A binder for this site has to deal with two kinds of chemistry at once. Greasy side chains from strands and a helix form a patch that invites hydrophobic packing, while lysines, arginines and a few acids around it demand matching charge or a polar partner. A side chain that suits one part may be wrong a short distance away. The target is a MobA/VirD2-like nuclease domain-containing protein from Enterobacterales, and the binder is a nanobody, a single antibody domain that makes most of its contacts through three loops, CDR1 to CDR3. Every structure and every binding effect described here was computed, not measured, and remains a prediction however reasonable it looks. Residues are numbered sequentially along each chain shown.

Target sequence: MKGMQKIKRGKSFAGVAQYALKPGAHHKCDPVVIGGNMLGDSALELVAEFDRSKQLRPDVQKPIWHNSLRLPQGESLTNEQWKRIADDYMKRMGFGDTHLRCYVLHDDQAGQHIHIIVVV

Starting nanobody: QVQLVESGGGLVRPGGSLRLSCAASGSEHEFFMMGWYRQAPGKQRELVARIFIGDIIDYADSVKGRFTISRDNAKNAVYLQMNSLKPEDTAVYYCNAFDFFGDAWDYWGQGTQVTVSS

Computed backbone of the complex, before any changes:
């Protein structure tokens, strides 16, 4: 599978989610969850949701996939457009409907980009 | 290495049509976006049309209704059908693509000249 280098060894879901939702000095607005199949819209809520799902299969370790897609500076898409792009990304990568995923939108000096976080 | 190769440019009268093609070499690459930018002499390069995965298509206001972008995923190619051409469409047209994984920089073709004149 292309993109295997995007699996984050040694990082927890909590670490990746906190990183993706961390306010930065250089972005125009706070990061926001715009899609996926998780209900939370904060790092704390997403981590709680992941922890509950992990308790169903506590002996199974699930690596974290993390990738970001960026637009050129000064260009933007709507949240719905980004969600459609991210959903199609999941299909093209072969991630199933049961893989937990969330999409976090950033808008910073370098341009708009989305973080796609997947529990593999 | 990815190479983007444009074709289909040329000289055409106002009201005419042209079809631009861009093919990417390197079958291992997937692009989340392919599109066209243009640059007229003395002007900044501007977006013309682009097509993303997820069936998202974005057109510059100046070309809406006249230009149609499409892609062929099997050939890793993008096309621009340009109808009702106007003198202000005269520019060098560049193919552009963004890597699926986001780590690589965007790729650009060498450009193809489109000239619309009487």
């Amino acid at each position: 599978m292309k993109g295997m280098q995007k699996i984050k060894r040694g990082k927890s879901f909590a670490g990746v989610a906190q990183y993706a939702l961390k306010p930065g000095a250089h972005h125009k607005c706070d990061p926001v969850v715009i899609g996926g199949n998780m209900l939370g819209d904060s790092a704390l809520e997403l981590v709680a949701e992941f922890d509950r799902s992990k308790q169903l299969r506590p002996d199974v370790q699930k690596p974290i996939w993390h990738n970001s897609l960026r637009l050129p500076q000064g260009e933007s898409l709507t949240n719905e457009q980004w969600k459609r792009i991210a959903d199609d990304y999941m299909k093209r990568m072969g991630f199933g409907d049961t893989h937990l995923r969330c999409y976090v939108l950033h808008d910073d000096q370098a341009g708009q980009h989305i973080h796609i976080i997947v529990v593999v | 290495q990815v190479q983007l190769v444009e074709s289909g440019g040329g000289l055409v009268r106002p009201g005419g049509s042209l079809r631009l093609s861009c093919a990417a070499s390197g079958s291992e690459h997937e692009f989340f976006m392919m599109g066209w930018y243009r640059q007229a002499p003395g002007k900044q390069r501007e977006l013309v049309a682009r097509i993303f995965i997820g069936d998202i298509i974005d057109y510059a206001d100046s070309v809406k209704g006249r230009f149609t972008i499409s892609r062929d995923n099997a050939k890793n190619a993008v096309y621009l059908q340009m109808n009702s051409l106007k003198p202000e469409d005269t520019a060098v047209y560049y193919c552009n693509a963004f890597d699926f994984f986001g780590d690589a920089w965007d790729y650009w073709g060498q450009g193809t000249q489109v000239t619309v004149s009487s």

The target's greasy patch includes L69, L71, L77 and I85. Near it lie the acids E75 and D88, the bases K2, K6, R84 and R92, and the aromatic Y89. In the starting model, the binder's F52 and I56 in CDR2 reached the patch, R50 paired with the target's E75, and F100 and F101 in CDR3 covered the region around M93. This nanobody was the first reference. Each variant was compared with the reference of its time, and replaced it only when predicted to bind better.

The first variant carried the substitution F98L, and its predicted binding was improved. Position 98 is in CDR3, where the phenylalanine had packed against the target's P72, and the leucine kept that contact. Elsewhere, the backbone of the binder's D55 gained a hydrogen bond to R84, and F101 touched W65. A likely reason is that this spot did not need a large aromatic ring. F98L was carried forward into the reference.

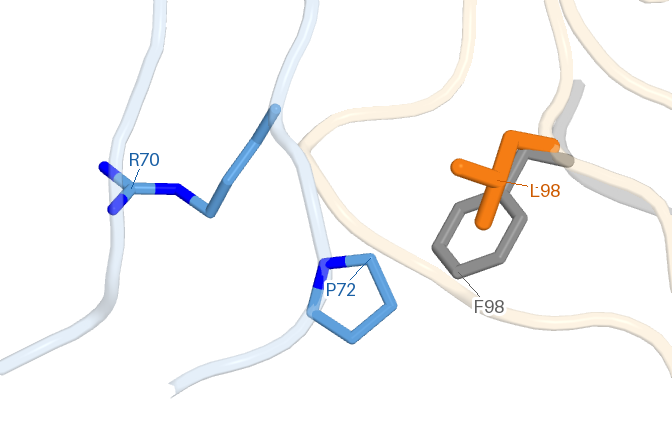
F98L, shown with the target's R70 and P72; the old side chain is gray, the new one orange and the target's residues blue. Only one of the repeated predictions is pictured each time, with dashes for its possible hydrogen bonds; only those that persist from model to model count as bonds in the text.

The next variant combined E30R, D55Y, F101L and D106V, and was predicted to bind far worse. In the reference, E30 in CDR1 lay near the target's basic K2 and R92. In CDR2, D55 made a backbone hydrogen bond to R84. In CDR3, F101 packed against G3, W65 and M93 and bonded to K6 through its backbone, while D106 had no steady contact. The model found no dependable placement for the variant, so its new contacts cannot be read. One plausible problem is that E30R set a positive charge beside two others, but the four substitutions were not separated. The reference stayed as it was.

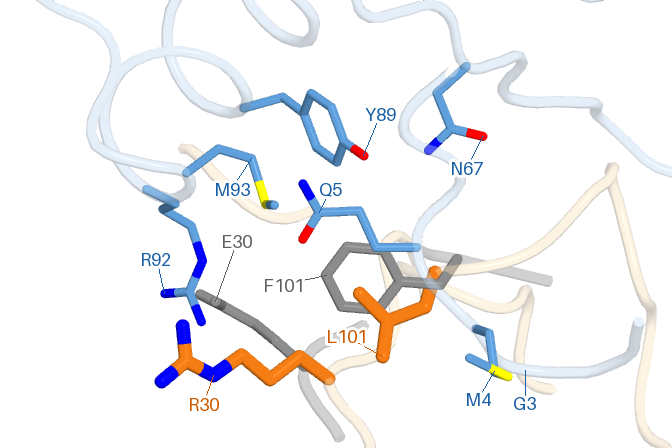
F101L and E30R, shown with the target's G3, M4, Q5, N67, Y89, R92 and M93.

I53Y, I56V, D58N and F100Q came together in the following variant, and the combination was computed to be favorable. In CDR2, Y53 covered the same target residues as the isoleucine had, I85, D88, Y89 and R92, and V56 still packed on Q81, R84 and I85. N58, like D58 before it, sat loosely near L77 and Q81. In CDR3, F100 had packed on Y89, R92 and M93 with a backbone hydrogen bond to N67, whereas Q100 packed on L69 and Y89. The D55 backbone bond to R84 was lost. An aromatic ring at 53 may suit the neighboring Y89 and R92, though the gain belongs to the set. All four substitutions joined the reference.

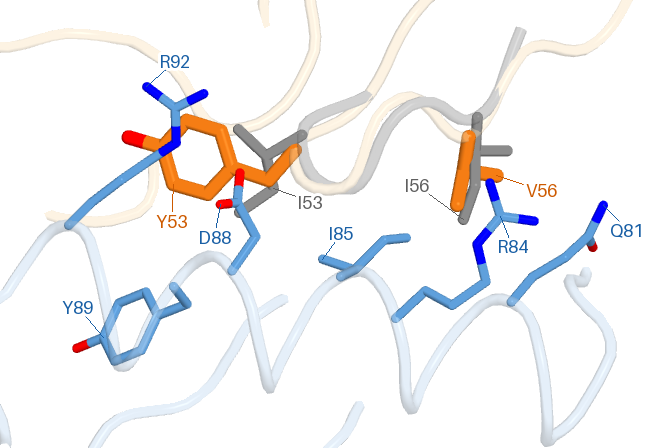
I53Y and I56V, shown with the target's Q81, R84, I85, D88, Y89 and R92.

With S27N, F32L, Y53H and G54Y introduced together, predicted binding was greatly reduced. S27 had made no steady contact, but F32 in CDR1 had packed on the target's L69, and Y53 on I85, D88, Y89 and R92. G54, in CDR2, had used its backbone to bond to R84 and D88. No reliable arrangement emerged for the variant. Replacing glycine with bulky tyrosine so close to the target may have caused crowding, although the other substitutions could have contributed. The reference was kept.

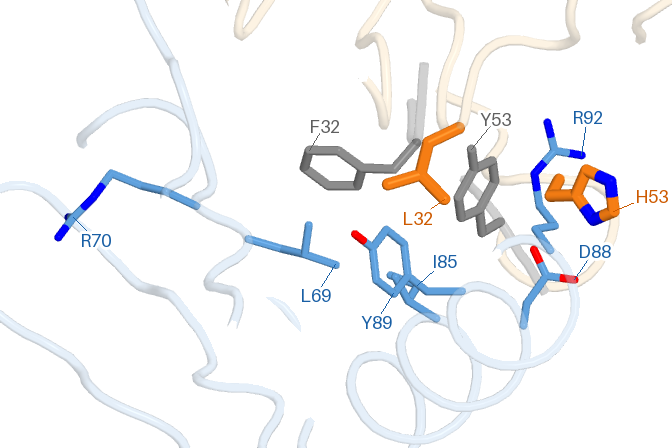
Y53H and F32L, shown with the target's L69, R70, I85, D88, Y89 and R92.

The variant with R50G, F52Q, N58Y and F101D was predicted to bind far worse, and its modelled nanobody sat elsewhere on the target. R50 had formed a salt bridge with the target's E75, F52 had packed on L71, L77 and I85, and F101 on G3, K6 and M93. In the new pose, G50 lay loosely near L44, and the side chain of Q52 bonded to L44's backbone. Y58 packed on L44 and A48 and bonded to the target's R52, while D101 was only loosely near K22. Losing the positive charge that paired with E75 may have weakened the original placement. None of these substitutions was retained.

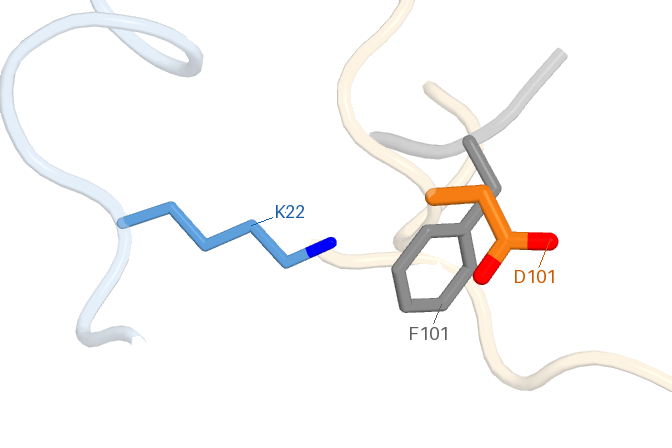
F101D, with the old binder laid onto the new pose and the target's K22 drawn.

G54S was tried alone, and it was predicted to be very harmful. The serine kept a backbone hydrogen bond to the target's D88 and packed against it, but the glycine's bond to R84 was gone. Meanwhile Y53 gained a backbone bond to R92, and D55 a salt bridge with R84. These contacts do not account for so large a loss; crowding from the added side chain is one possibility. Glycine stayed in the reference.

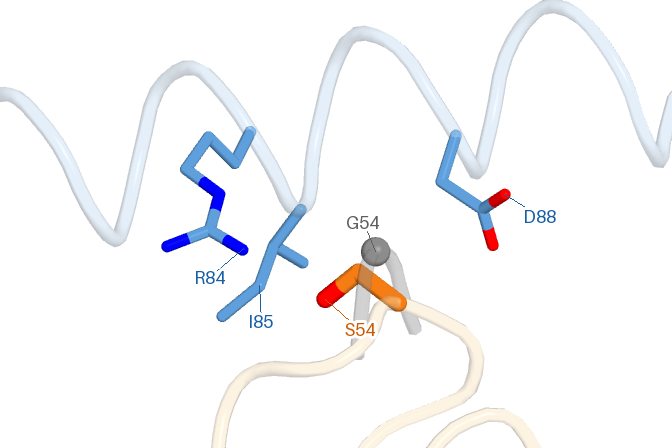
G54S, shown with the target's R84, I85 and D88.

H29L, R50Q, F52V and Q100L made up the next variant, which was computed to be strongly unfavorable. H29 had sat loosely near K2, R50 had paired with E75, F52 had packed on L71, L77 and I85, and Q100 on L69 and Y89. The model gave no trustworthy pose in which to follow the replacements. R50Q removed the charge that had matched the target's E75, which may have mattered, but four simultaneous substitutions leave the cause open. The reference was unchanged.

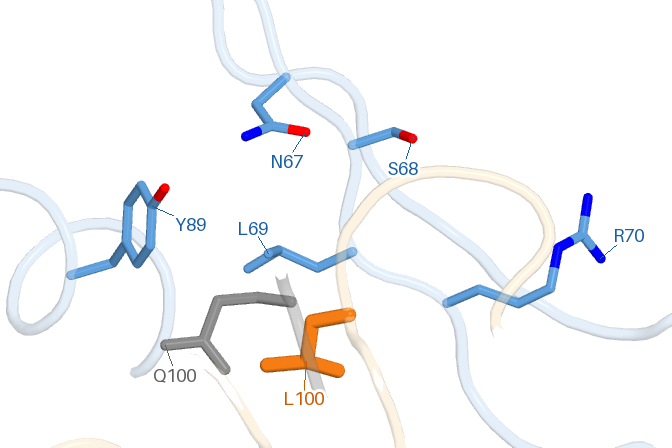
Q100L, shown with the target's N67, S68, L69, R70 and Y89.

Next came H29Y, F32W, F52I and D55Q, and for this set predicted binding was again much reduced. Y29 remained loosely near K2, as the histidine had been. W32 reached beyond L69 to R70, W82 and I85, and Q55 gained a backbone hydrogen bond to R84, where D55 had only been nearby. At 52, however, isoleucine kept L77 and I85 but lost L71. That smaller greasy contact may have contributed, though this variant alone cannot show it. The reference remained in place.

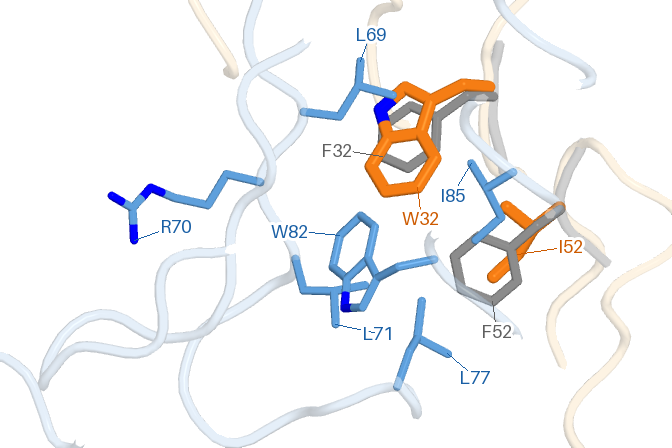
F32W and F52I, shown with the target's L69, R70, L71, L77, W82 and I85.

F32W was then tested by itself, and predicted binding was about the same. The tryptophan again spread wider than the phenylalanine, touching L69, R70, L71, W82 and I85 where F32 had packed on L69. The contacts do not explain why the broader coverage brought no predicted benefit. On its own, then, this substitution was harmless, which makes it a less likely culprit in the preceding set. F32 was kept.

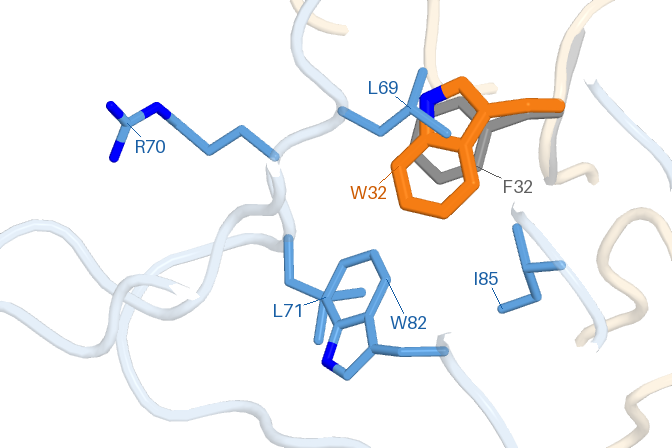
F32W, shown with the target's L69, R70, L71, W82 and I85.

The combination of E28D, E30D, Y53F and Q100D was also predicted to be essentially neutral. In CDR1, D28 lost the contact E28 had made with K2, but D30 preserved the salt bridge with the target's R92. F53 still packed on D88, Y89 and R92, though no longer on I85. D100 kept L69 and Y89 and added hydrogen bonds to N67 and Y89, plus a backbone bond to K6. Keeping an acid at 30 probably helped hold the balance, since it preserved the charge pairing. The reference did not change.

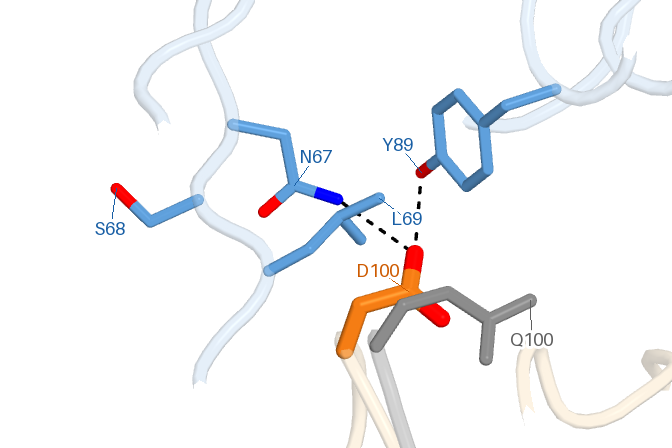
Q100D, shown with the target's N67, S68, L69 and Y89.

F32L, F52V, L98Y and W105D were introduced together, and the result was predicted to bind far worse. F32 had packed on L69, F52 on L71, L77 and I85, L98 on L71 and P72, and W105 in CDR3 on R70. The variant's pose was too uncertain to show what replaced those contacts. Valine is smaller than phenylalanine, so F52V may have left the greasy patch poorly filled, but the effect cannot be assigned to it. All four substitutions were dropped.

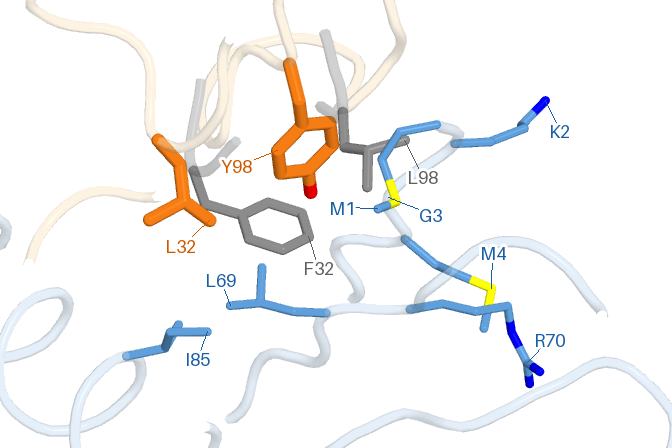
L98Y and F32L, shown with the target's M1, K2, G3, M4, L69, R70 and I85.

V56W was a single substitution, and it was computed to be highly unfavorable. V56 had packed on the target's Q81, R84 and I85, a place where isoleucine had also been accommodated. With tryptophan, the model offered no credible pose. The much larger side chain was probably too big for the space. Valine remained in the reference.

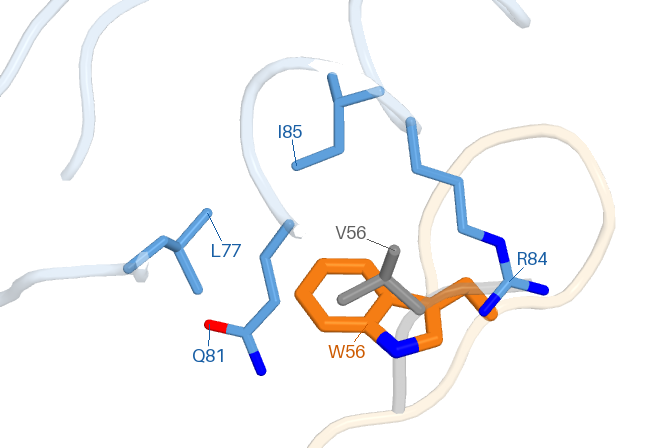
V56W, shown with the target's L77, Q81, R84 and I85.

Y53L, also tried alone, left predicted binding severely reduced. Leucine still packed on D88, Y89 and R92, but the contact with I85 disappeared, as did the hydrogen bond between the binder's framework residue Y37 and the target's E75. F32 moved onto W82 and I85 without rescuing the prediction. The loss of an aromatic ring beside Y89 and R92 is a reasonable explanation. Tyrosine was kept.

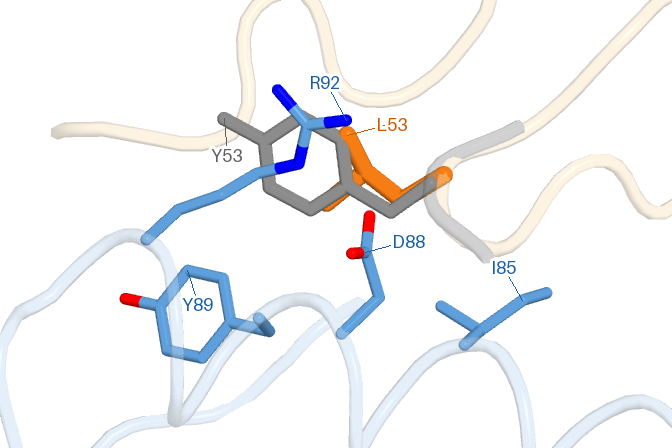
Y53L, shown with the target's I85, D88, Y89 and R92.

R50Y was predicted to bind worse, a plain loss though not among the largest. The arginine's salt bridge with E75 gave way to tyrosine packing on P72 and E75, and Y37 again lost its hydrogen bond to E75. F32 gained I85, while the binder's own R71 came close to the target's R92, like charge near like charge. The simplest inference is that E75 favors a positive partner. R50 stayed.

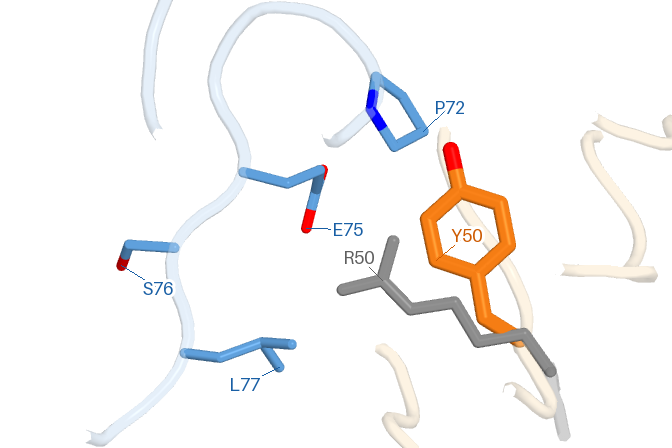
R50Y, shown with the target's P72, E75, S76 and L77.

S27R, Y53F, G54R and L98V formed the next variant, and together they were predicted to be very harmful. R27, like S27, made no steady contact. F53 kept D88, Y89 and R92 but not I85, and V98 lost L71 and P72, ending loosely near R70. F32 gained I85. R54 lost the glycine's backbone bonds to R84 and D88 and hovered near D88 and R92. Placing another positive charge near R92 may have been costly, but the set does not isolate it. The reference was retained.

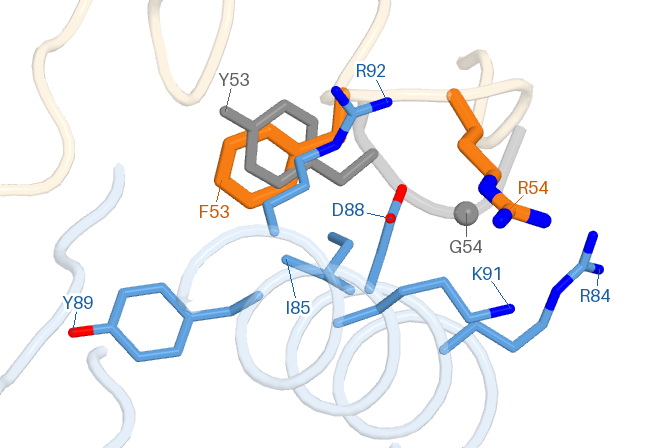
Y53F and G54R, shown with the target's R84, I85, D88, Y89, K91 and R92.

L98G removed the side chain at 98 altogether, and predicted binding was improved. The leucine's contacts with L71 and P72 vanished, and glycine made no steady contact of its own. Instead, M33 in CDR1 packed on P72, and the framework residue L47 packed on E75. Removing the bulk may have let these neighbors come closer. L98G was carried forward, so the reference now had glycine at 98.

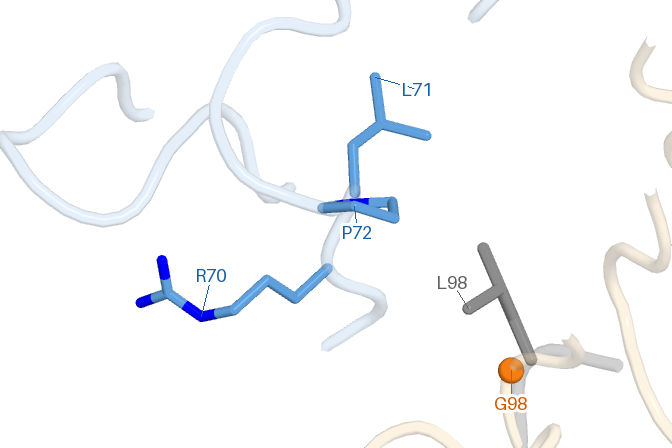
L98G, shown with the target's R70, L71 and P72.

F52Y, made on that updated reference, was predicted to bind worse. The tyrosine kept all three of the phenylalanine's partners, L71, L77 and I85. Other contacts even appeared: H29 with K2, Y53 with I85, and a salt bridge between the binder's D99 and K2. F101 lost its packing on K6. The added hydroxyl may be a poor match for such a greasy patch. Phenylalanine was kept.

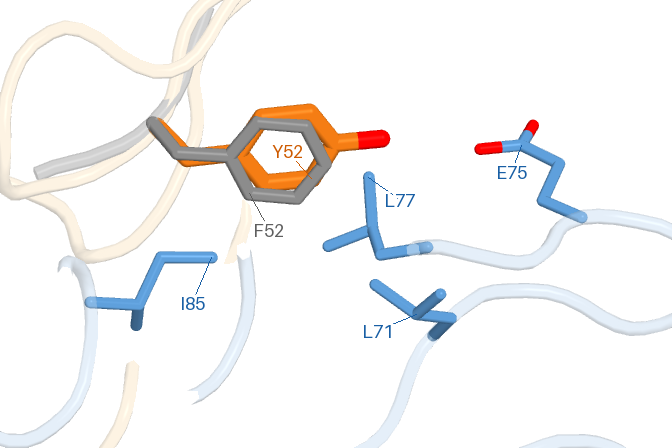
F52Y, shown with the target's L71, E75, L77 and I85.

The overall best design was therefore the reference containing I53Y, I56V, D58N, F98G and F100Q relative to the start, and it was predicted to bind far better than the starting nanobody.

Best design: QVQLVESGGGLVRPGGSLRLSCAASGSEHEFFMMGWYRQAPGKQRELVARIFYGDVINYADSVKGRFTISRDNAKNAVYLQMNSLKPEDTAVYYCNAGDQFGDAWDYWGQGTQVTVSS

In its confident model, F52 and V56 packed into the greasy patch, with F32 on L69 and M33 on L71 and P72. R50 formed a salt bridge with E75, which also bonded to Y37 and touched L47. Y53 packed on D88, Y89 and R92, the backbone of G54 bonded to D88, and N58 bonded to Q81. E30 and D103 formed salt bridges with K2 and K6. In CDR3, Q100 packed on M93 and used its backbone to bond to N67 and Y89, while F101 packed on G3, K6 and M93 with a backbone bond to K6.

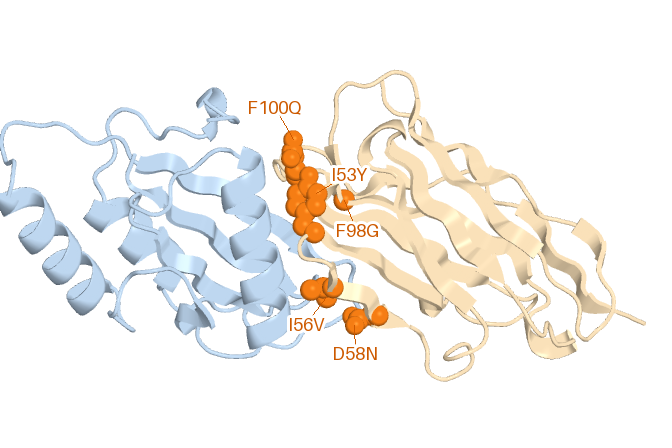
The whole final complex, with the target pale blue, the binder pale orange, and the side chains that differ from the start as orange spheres.

The predictions favored a binder that anchors in CDR2. Position 50 wanted a positive charge for the target's E75: tyrosine alone was unfavorable, and the sets with glycine or glutamine there also failed. Position 52 wanted phenylalanine against L71, L77 and I85; tyrosine alone was worse, while valine, isoleucine and glutamine were seen only in failed combinations. Position 53 called for an aromatic side chain near Y89 and R92. Leucine was very unfavorable, and phenylalanine was tolerated in one set but present in another that failed. Position 54 was best left as glycine, since even serine was predicted to be costly. Position 56 accepted a modest aliphatic residue but not tryptophan.

Around that anchor, position 30 seemed to want an acid facing K2 and R92, though the arginine there was tested only in company. Position 32 accepted phenylalanine or tryptophan, with leucine untested alone. Position 98 favored small size, with leucine better than phenylalanine and glycine better still. Position 100 tolerated polar residues such as glutamine and aspartate, at least in combination. F101 is worth keeping for its contacts, but its replacements were never isolated. The main things to avoid are losing the charge that faces E75, adding bulk at 54 or 56, and assuming that more contacts must mean stronger predicted binding.